Researcher: The site on this cupin type-2 domain-containing protein is mostly loops, with acidic side chains scattered among histidines, prolines and a few greasy residues. How does an antibody Fv cover the nonpolar patches while satisfying the polar groups between them?

Target: MQEVPQAASETVEVVDGVHLTQLAAGEAMSVQHFHIEPSAVVPEHSHPHEQVGYVITGTLTFEVDGEEFVVGPGDSYVVPGDEPHGAENRRDDPVSGIDVFSPPRTDPDWLD

Starting Fv: VH: EVQLVESGGGLVQPGGSLRLSCAASGFKLEIYYMHWVRQAPGKGLEWVASIGVFDRSISYADSVKGRFTISADTSKNTAYLQMNSLRAEDTAVYYCARHGNGGFAYWGQGTLVTVSS VL: DIQMTQSPSSLSASVGDRVTITCRASQSIDNWLAWYQQKPGKAPKLLIYSADTLESGVPSRFSGSRSGTDFTLTISSLQPEDFATYYCQQLWSDSYTFGQGTKVEIK

Predicted structure:
Amino acid sequence: MQEVPQAASETVEVVDGVHLTQLAAGEAMSVQHFHIEPSAVVPEHSHPHEQVGYVITGTLTFEVDGEEFVVGPGDSYVVPGDEPHGAENRRDDPVSGIDVFSPPRTDPDWLD
Amino acid sequence: EVQLVESGGGLVQPGGSLRLSCAASGFKLEIYYMHWVRQAPGKGLEWVASIGVFDRSISYADSVKGRFTISADTSKNTAYLQMNSLRAEDTAVYYCARHGNGGFAYWGQGTLVTVSS
Amino acid sequence: DIQMTQSPSSLSASVGDRVTITCRASQSIDNWLAWYQQKPGKAPKLLIYSADTLESGVPSRFSGSRSGTDFTLTISSLQPEDFATYYCQQLWSDSYTFGQGTKVEIK
Repeated sequence: MQEVPQAASETVEVVDGVHLTQLAAGEAMSVQHFHIEPSAVVPEHSHPHEQVGYVITGTLTFEVDGEEFVVGPGDSYVVPGDEPHGAENRRDDPVSGIDVFSPPRTDPDWLD
Repeated sequence: EVQLVESGGGLVQPGGSLRLSCAASGFKLEIYYMHWVRQAPGKGLEWVASIGVFDRSISYADSVKGRFTISADTSKNTAYLQMNSLRAEDTAVYYCARHGNGGFAYWGQGTLVTVSS
Repeated sequence: DIQMTQSPSSLSASVGDRVTITCRASQSIDNWLAWYQQKPGKAPKLLIYSADTLESGVPSRFSGSRSGTDFTLTISSLQPEDFATYYCQQLWSDSYTFGQGTKVEIK
């Protein structure tokens, strides 16, 4: 067993208002915390990893293939691997939550 | 229509350098992971390097780590492979490829790199 | 790195034959495996992804399957245009390792 405290992990602002923190990683999956400021936009992107997420606070709006999905506190979502998606915090409160990836994301360039 | 066009291959001596380019069209390069794959004459495919521009993900094959650098210029929609300290075993056709649908779905035509004295 | 062991390295077959190519991963990769076809002087072409899903436009005579860490590409009735070299590739790790290839030749 290995604990990975968020306070001991590096948080990176990947685009204006979007803060990501790599957390625990095992052989099969990894966990990332996100904090998204009011009005911040996660531009459309894709990655090989399947992404399963959970919103802790605030409300996050996803945009996938022209369709919108609104996710609030306590709700979860899945983004299949390679699916292009964007997200936005359209409210005046911060959004926080976690994303779980498989395969794991263990050594992104920005952590070095 | 998705297209990838490699350029910058040629003849170079051992210890030399080359920069390969992969000009992409029909999609925004920053949305998809991009890859370099090489094939030595008469040999199989070998993955070389990958980049995910948005999430700043970069990875290299052990055989090229420290010598090759993958990068992208989103304003030119072009990926690059800077190859330094070249060796004879780096001789290959170099392909760029775009990730999608659980595999490398789109490939360029390849550019030949020959490392010979 | 995850090693992909592909067999056979070559085979000879006739039009209409059923052809089977295997690939073994050195560790679990779940279904994160792709198959490619490459003809001389051409770039590889994606045939199958996620172990068993056909890429758009790929003929239904191609199929993929998985049993644990063993993966199989099957061509149910070999056609003249299927003589090529075939590669498996793992996409579980960020090293994206290929098998060494299987050349399918006309008998």

Modeller: Every structure here is computed, and every verdict on binding is a prediction from a modelled interface, not a measurement. Numbering runs sequentially along each chain; binder residues carry VH or VL, and the rest are the target's.

Researcher: What do VH D55S and R56L do together?

Modeller: That candidate is expected to be a much weaker binder. In the starting CDR-H2, VH Asp55 forms a salt bridge with Arg105, while VH Arg56 hydrogen-bonds to the Val14 backbone and lies against Val14 and Trp110. Serine lacks the charge and leucine the side-chain donors, which may explain why no reliable pose emerges.

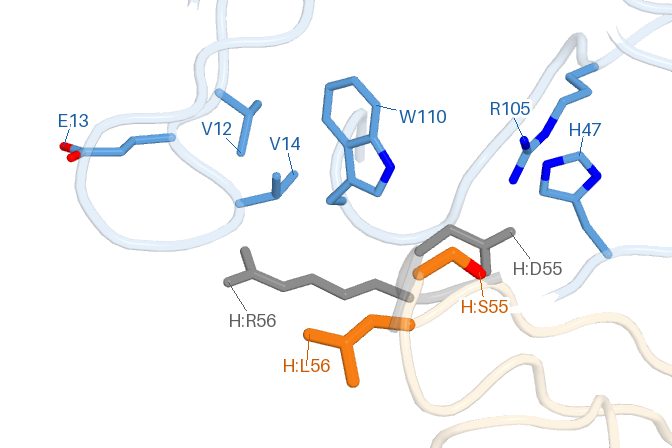
VH D55S and R56L, overlaid on the earlier pose near Val14, Arg105 and Trp110, with old side chains gray, new ones orange and target residues blue. These views use one predicted model apiece and draw its polar contacts as dashes; some don't hold up in repeat predictions, and the text doesn't count them.

Researcher: And VH D55Y and G103A with VL W32Y?

Modeller: They are predicted to diminish binding sharply. Tyrosine cannot keep the Arg105 salt bridge, and VL Trp32 gives up a broad ring that covers Pro48, His49 and Pro103. VH Gly103 only grazes Asp82. With no trustworthy pose, the blame cannot be divided.

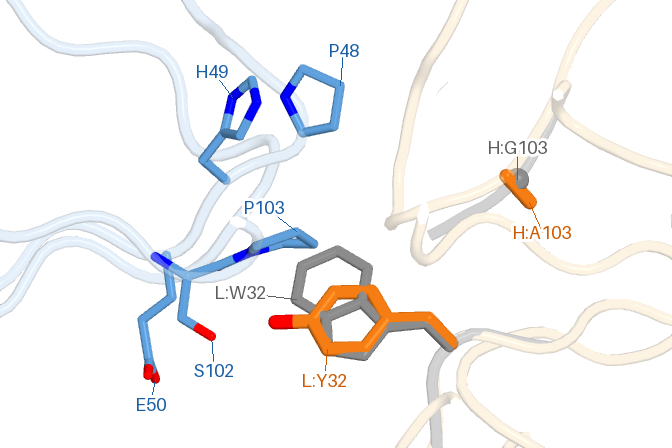
VL W32Y and VH G103A, overlaid on the earlier pose near Pro48, His49 and Pro103.

Researcher: What about VH Y33R alone?

Modeller: It is a far poorer predicted binder. VH Tyr33, in CDR-H1, rests on His47 and Pro48, ring-shaped partners that suit an aromatic face. A flexible cation probably fits them badly, though the candidate's placement is too uncertain to show it.

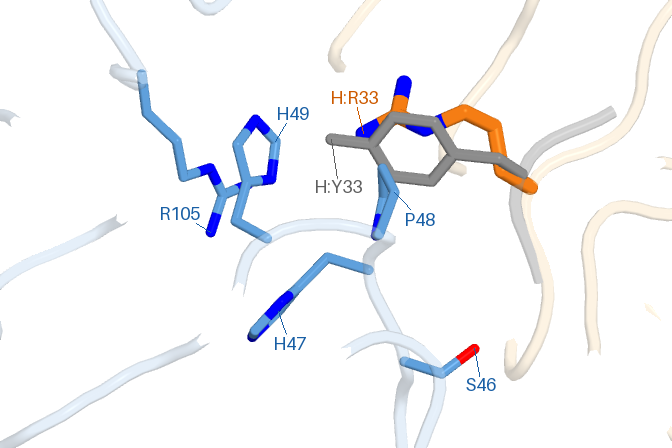
VH Y33R beside His47, Pro48 and Arg105.

Researcher: How does VH D55E fare?

Modeller: It is predicted to boost binding and becomes the incumbent. The longer acid keeps the Arg105 salt bridge, while packing fades between VH Arg56 and Trp110 and between VH Ile58 and Asp109. These contacts do not explain the gain.

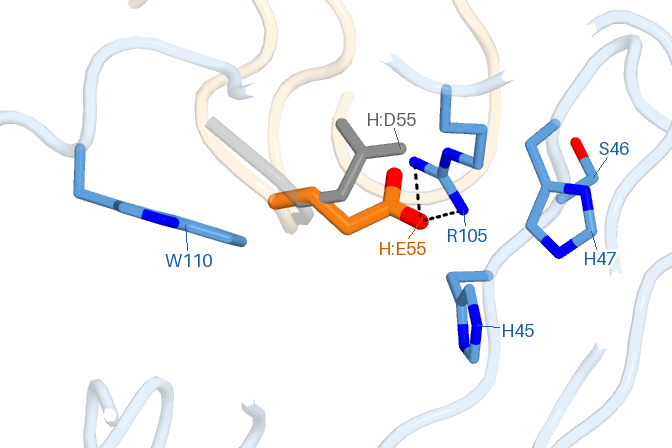
VH D55E beside His45, His47 and Arg105.

Researcher: With that glutamate in place, what of VH R56N and H99A?

Modeller: A much weaker binder is expected. In this incumbent VH Arg56 merely brushes Asp109 and Asp112, and VH His99 in CDR-H3 leans on Pro48. Losing a positive charge near acids or a ring against proline could each matter, but there is no dependable pose to consult.

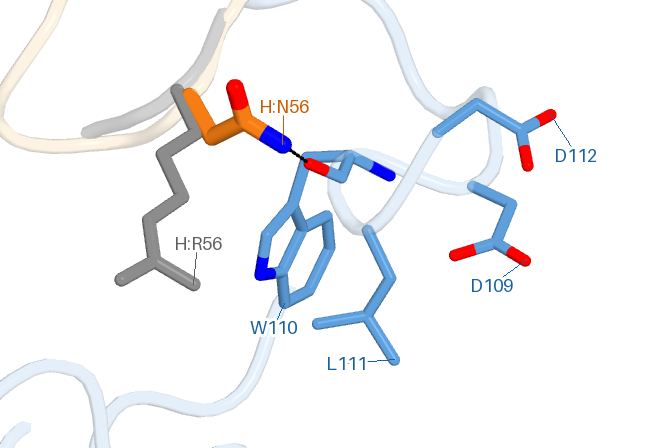
VH R56N near Asp109, Trp110 and Asp112.

Researcher: Suppose the edits are VH F54N and G102Q.

Modeller: The pair is predicted to diminish binding greatly. VH Phe54 covers Val15, Val42, Pro43 and His45; asparagine retains only His45, adding a hydrogen bond to the Glu44 backbone. VH Gln102 keeps glycine's backbone bond to Asp82, but the incumbent's hydrogen bond from VH Tyr33 to Arg105 disappears.

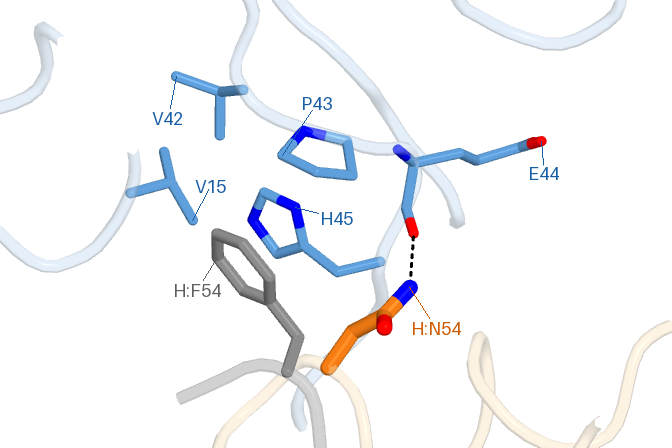
VH F54N among Val15, Val42, Pro43, Glu44 and His45.

Researcher: And VH F54N by itself?

Modeller: It is a poorer predicted binder than the incumbent, though less drastically. The same exchange occurs, VH Tyr33 again loses its bond, and VH Glu55 now touches His45. One backbone hydrogen bond apparently cannot repay the lost hydrophobic cover here. The milder drop suggests that G102Q adds its own cost in the pair.

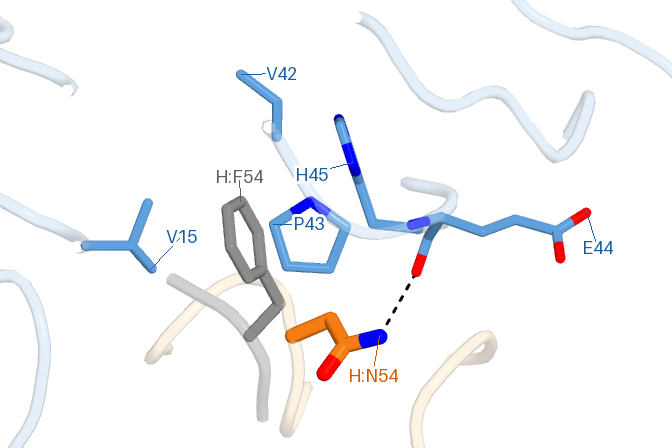
VH F54N as a single edit, with Val15, Val42, Pro43, Glu44 and His45.

Researcher: What about VH F54N with E55D and G103V?

Modeller: This is expected to be a much stronger binder, and all three edits carry forward. VH Asn54 bonds to the Glu44 backbone and now fits against Pro43, Glu44 and His45. VH Asp55 holds Arg105 while contacting His45 and His47. VH Arg56 gains Val15 and a backbone-to-backbone bond with Leu111, which VH Ile51 also reaches.

VH Val103 makes no lasting target contact, so any effect is presumably indirect. Perhaps the shorter acid lets CDR-H2 settle more snugly around asparagine, but no edit can take sole credit.

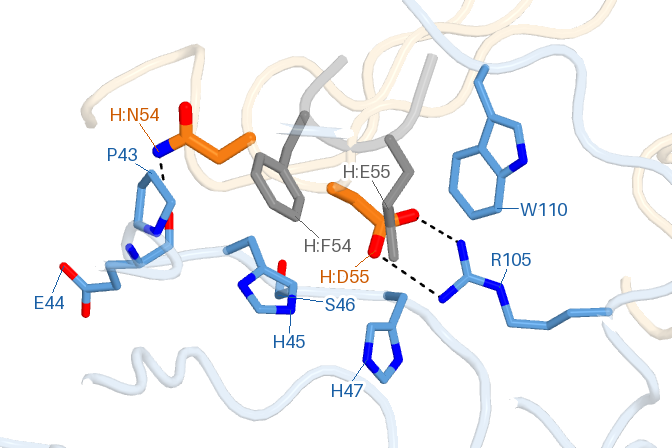
VH F54N and E55D beside Pro43, Glu44, His45, His47 and Arg105.

Researcher: From there, VH I31R and I58V with VL D94Y?

Modeller: The result is a far poorer predicted binder, with no credible pose. VH Ile31 nestles against Glu44, His45 and Pro84 while its backbone bonds to Ser46; arginine may disturb that fit. VH Ile58 contacts Asp109 through packing and a backbone bond, and valine offers less bulk. VL Asp94 has no stable contact to lose.

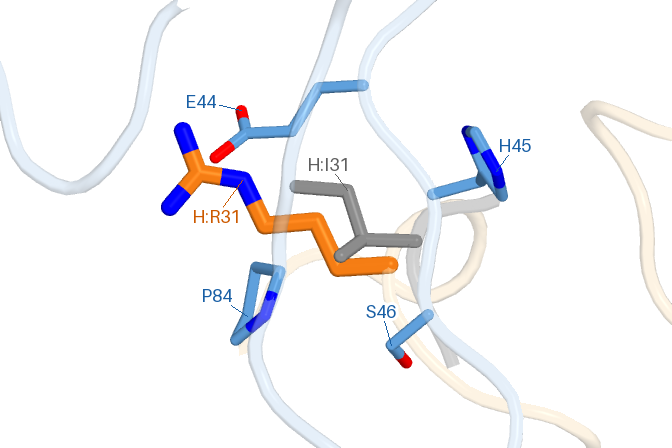
VH I31R, overlaid on the earlier pose near Glu44, His45, Ser46 and Pro84.

Researcher: How about VH I31Y and VL W92Y?

Modeller: They are predicted to diminish binding severely, and the placement is unresolved. Tyrosine may crowd the space VH Ile31 occupies beside Ser46, yet be too small to replace VL Trp92, which spans Ala28, Pro103 and Pro104 from CDR-L3. Either could be responsible.

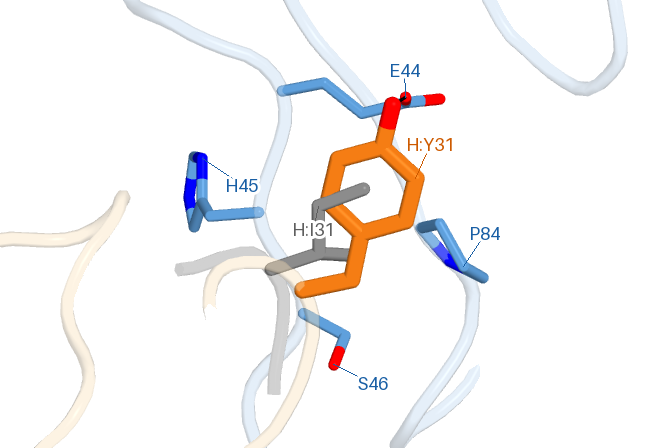
VH I31Y beside Glu44, His45, Ser46 and Pro84.

Researcher: What happens with VH R56P and S57R?

Modeller: The candidate is expected to be a far weaker binder. Proline, lacking a backbone NH and side-chain donors, loses arginine's bonds to Val14 and Leu111 and just touches Val14 and Trp110. VH Ser57 has only glancing contacts, whereas arginine there puts positive charge near Arg105, probably repelling it. The pose moves, and neighbouring CDR-H2 residues lose packing on Glu44, His45 and Asp109.

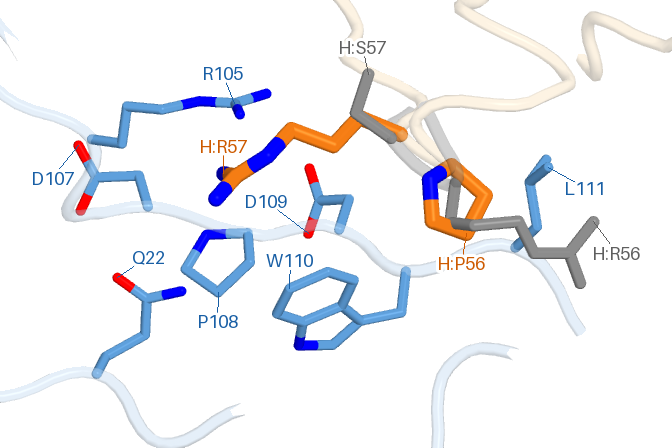
VH R56P and S57R near Arg105, Asp109, Trp110 and Leu111.

Researcher: And VH I51L with N101K?

Modeller: That is a better predicted binder, so both edits join the incumbent. VH Leu51 meets Leu111 as isoleucine does, and VH Lys101, like asparagine, only skims Asp82. A closer hydrophobic fit or attraction to an acidic surface is plausible, but the contacts leave the gain unexplained.

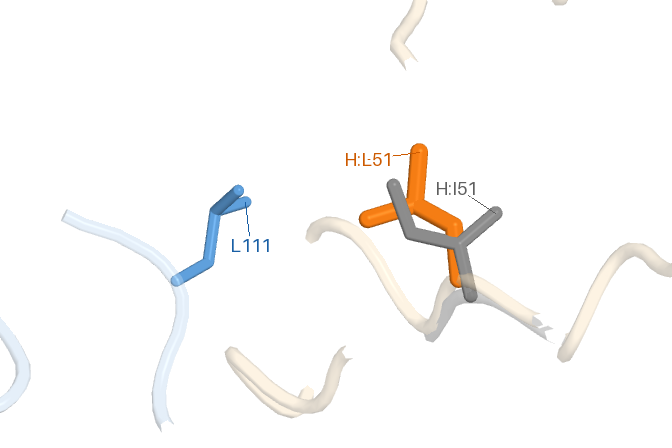
VH I51L beside Leu111.

Researcher: What does VH R56Y do alone?

Modeller: It is predicted to diminish binding. Tyrosine keeps contact with Val14 and Val15 and picks up Trp110, but loses the Leu111 packing and the hydrogen bonds to both the Val14 and Leu111 backbones. Bulk alone seems insufficient here.

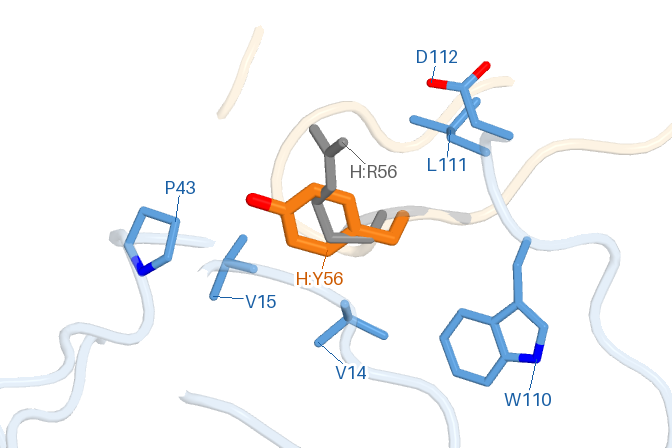
VH R56Y near Val14, Val15, Trp110 and Leu111.

Researcher: What about VH H99D and K101V with VL W32Y?

Modeller: Together they make a much poorer predicted binder. VH Asp99 gives up histidine's contact with Pro48 and brings a like charge near Asp82. VL Tyr32 keeps Pro103 but also loses Pro48. VH Val101 gains a backbone bond to Asp82, while VH Arg56 loses Val15 and its main-chain pairing with Leu111. Repulsion and lost packing probably outweigh the new bond.

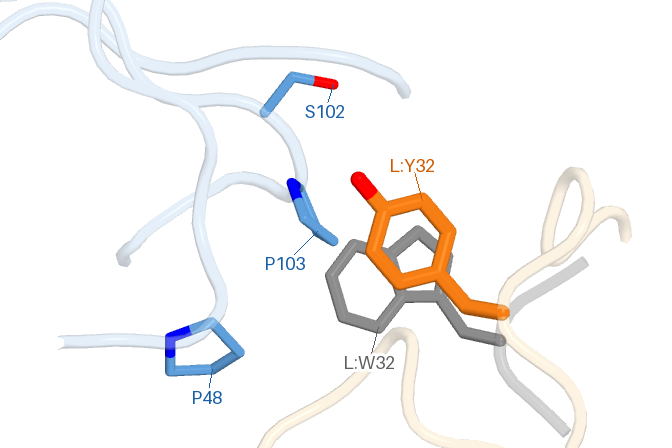
VL W32Y beside Pro48, Ser102 and Pro103.

Researcher: And VH Y32S with R56D?

Modeller: This is expected to be a much weaker binder, with no convincing pose. Serine removes the ring that VH Tyr32 lays on Pro84. Aspartate lacks arginine's reach and side-chain donors for the Val14 backbone, and reverses the charge near an acidic loop. Both may contribute.

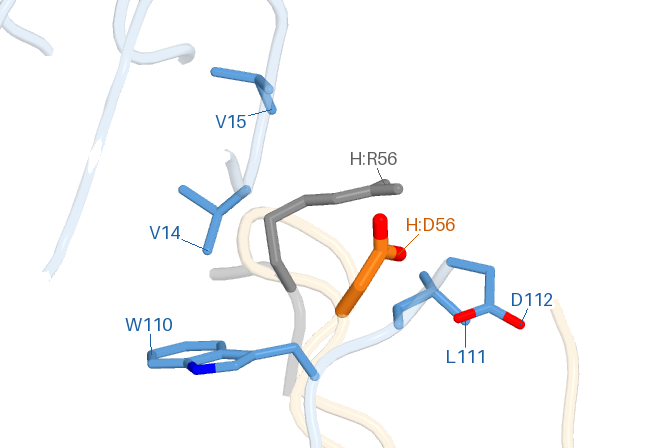
VH R56D, overlaid on the earlier pose near Val14, Val15, Leu111 and Asp112.

Researcher: Which design comes out best overall?

Modeller: The one carrying VH I51L, F54N, N101K and G103V, with VH position 55 back at aspartate. It is expected to be a much stronger binder than the start, and its interface is modelled with confidence.

Final Fv: VH: EVQLVESGGGLVQPGGSLRLSCAASGFKLEIYYMHWVRQAPGKGLEWVASLGVNDRSISYADSVKGRFTISADTSKNTAYLQMNSLRAEDTAVYYCARHGKGVFAYWGQGTLVTVSS VL: DIQMTQSPSSLSASVGDRVTITCRASQSIDNWLAWYQQKPGKAPKLLIYSADTLESGVPSRFSGSRSGTDFTLTISSLQPEDFATYYCQQLWSDSYTFGQGTKVEIK

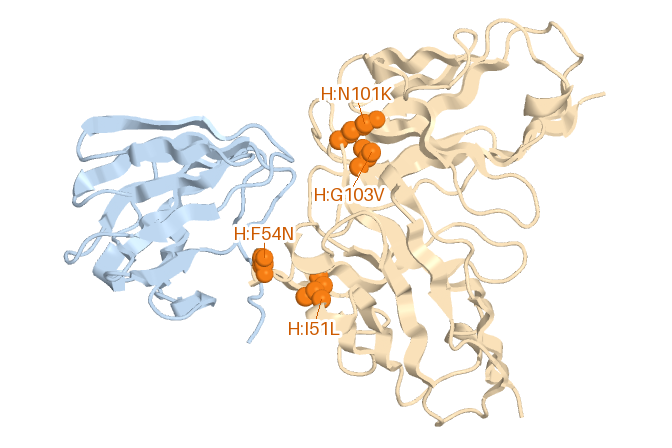
The final complex, with the target pale blue, the binder pale orange and side chains that differ from the start as orange spheres.

Researcher: So what does this target want from a binder?

Modeller: The predictions favor a CDR-H2 that combines packing with backbone hydrogen bonds: an acid at VH 55 for Arg105, arginine at VH 56 for Val14, Val15 and Leu111, and aliphatic side chains at VH 51 and 58 against Leu111. Asparagine at VH 54 is favored only in company, here with VH Asp55 and Val103; beside VH Glu55, phenylalanine does better.

They also favor keeping VH Ile31 beside Ser46, VH Gly102 at Asp82, and rings against the target's prolines: VH Tyr32, Tyr33 and His99, and VL Trp32 and Trp92. Of these, only VH Tyr33 is edited alone, so the rest are less certain. The changes to avoid, on these predictions, are positive charge near Arg105, negative charge near Asp82, smaller or charged replacements for those rings, and loss of the hydrogen bonds made by VH Arg56.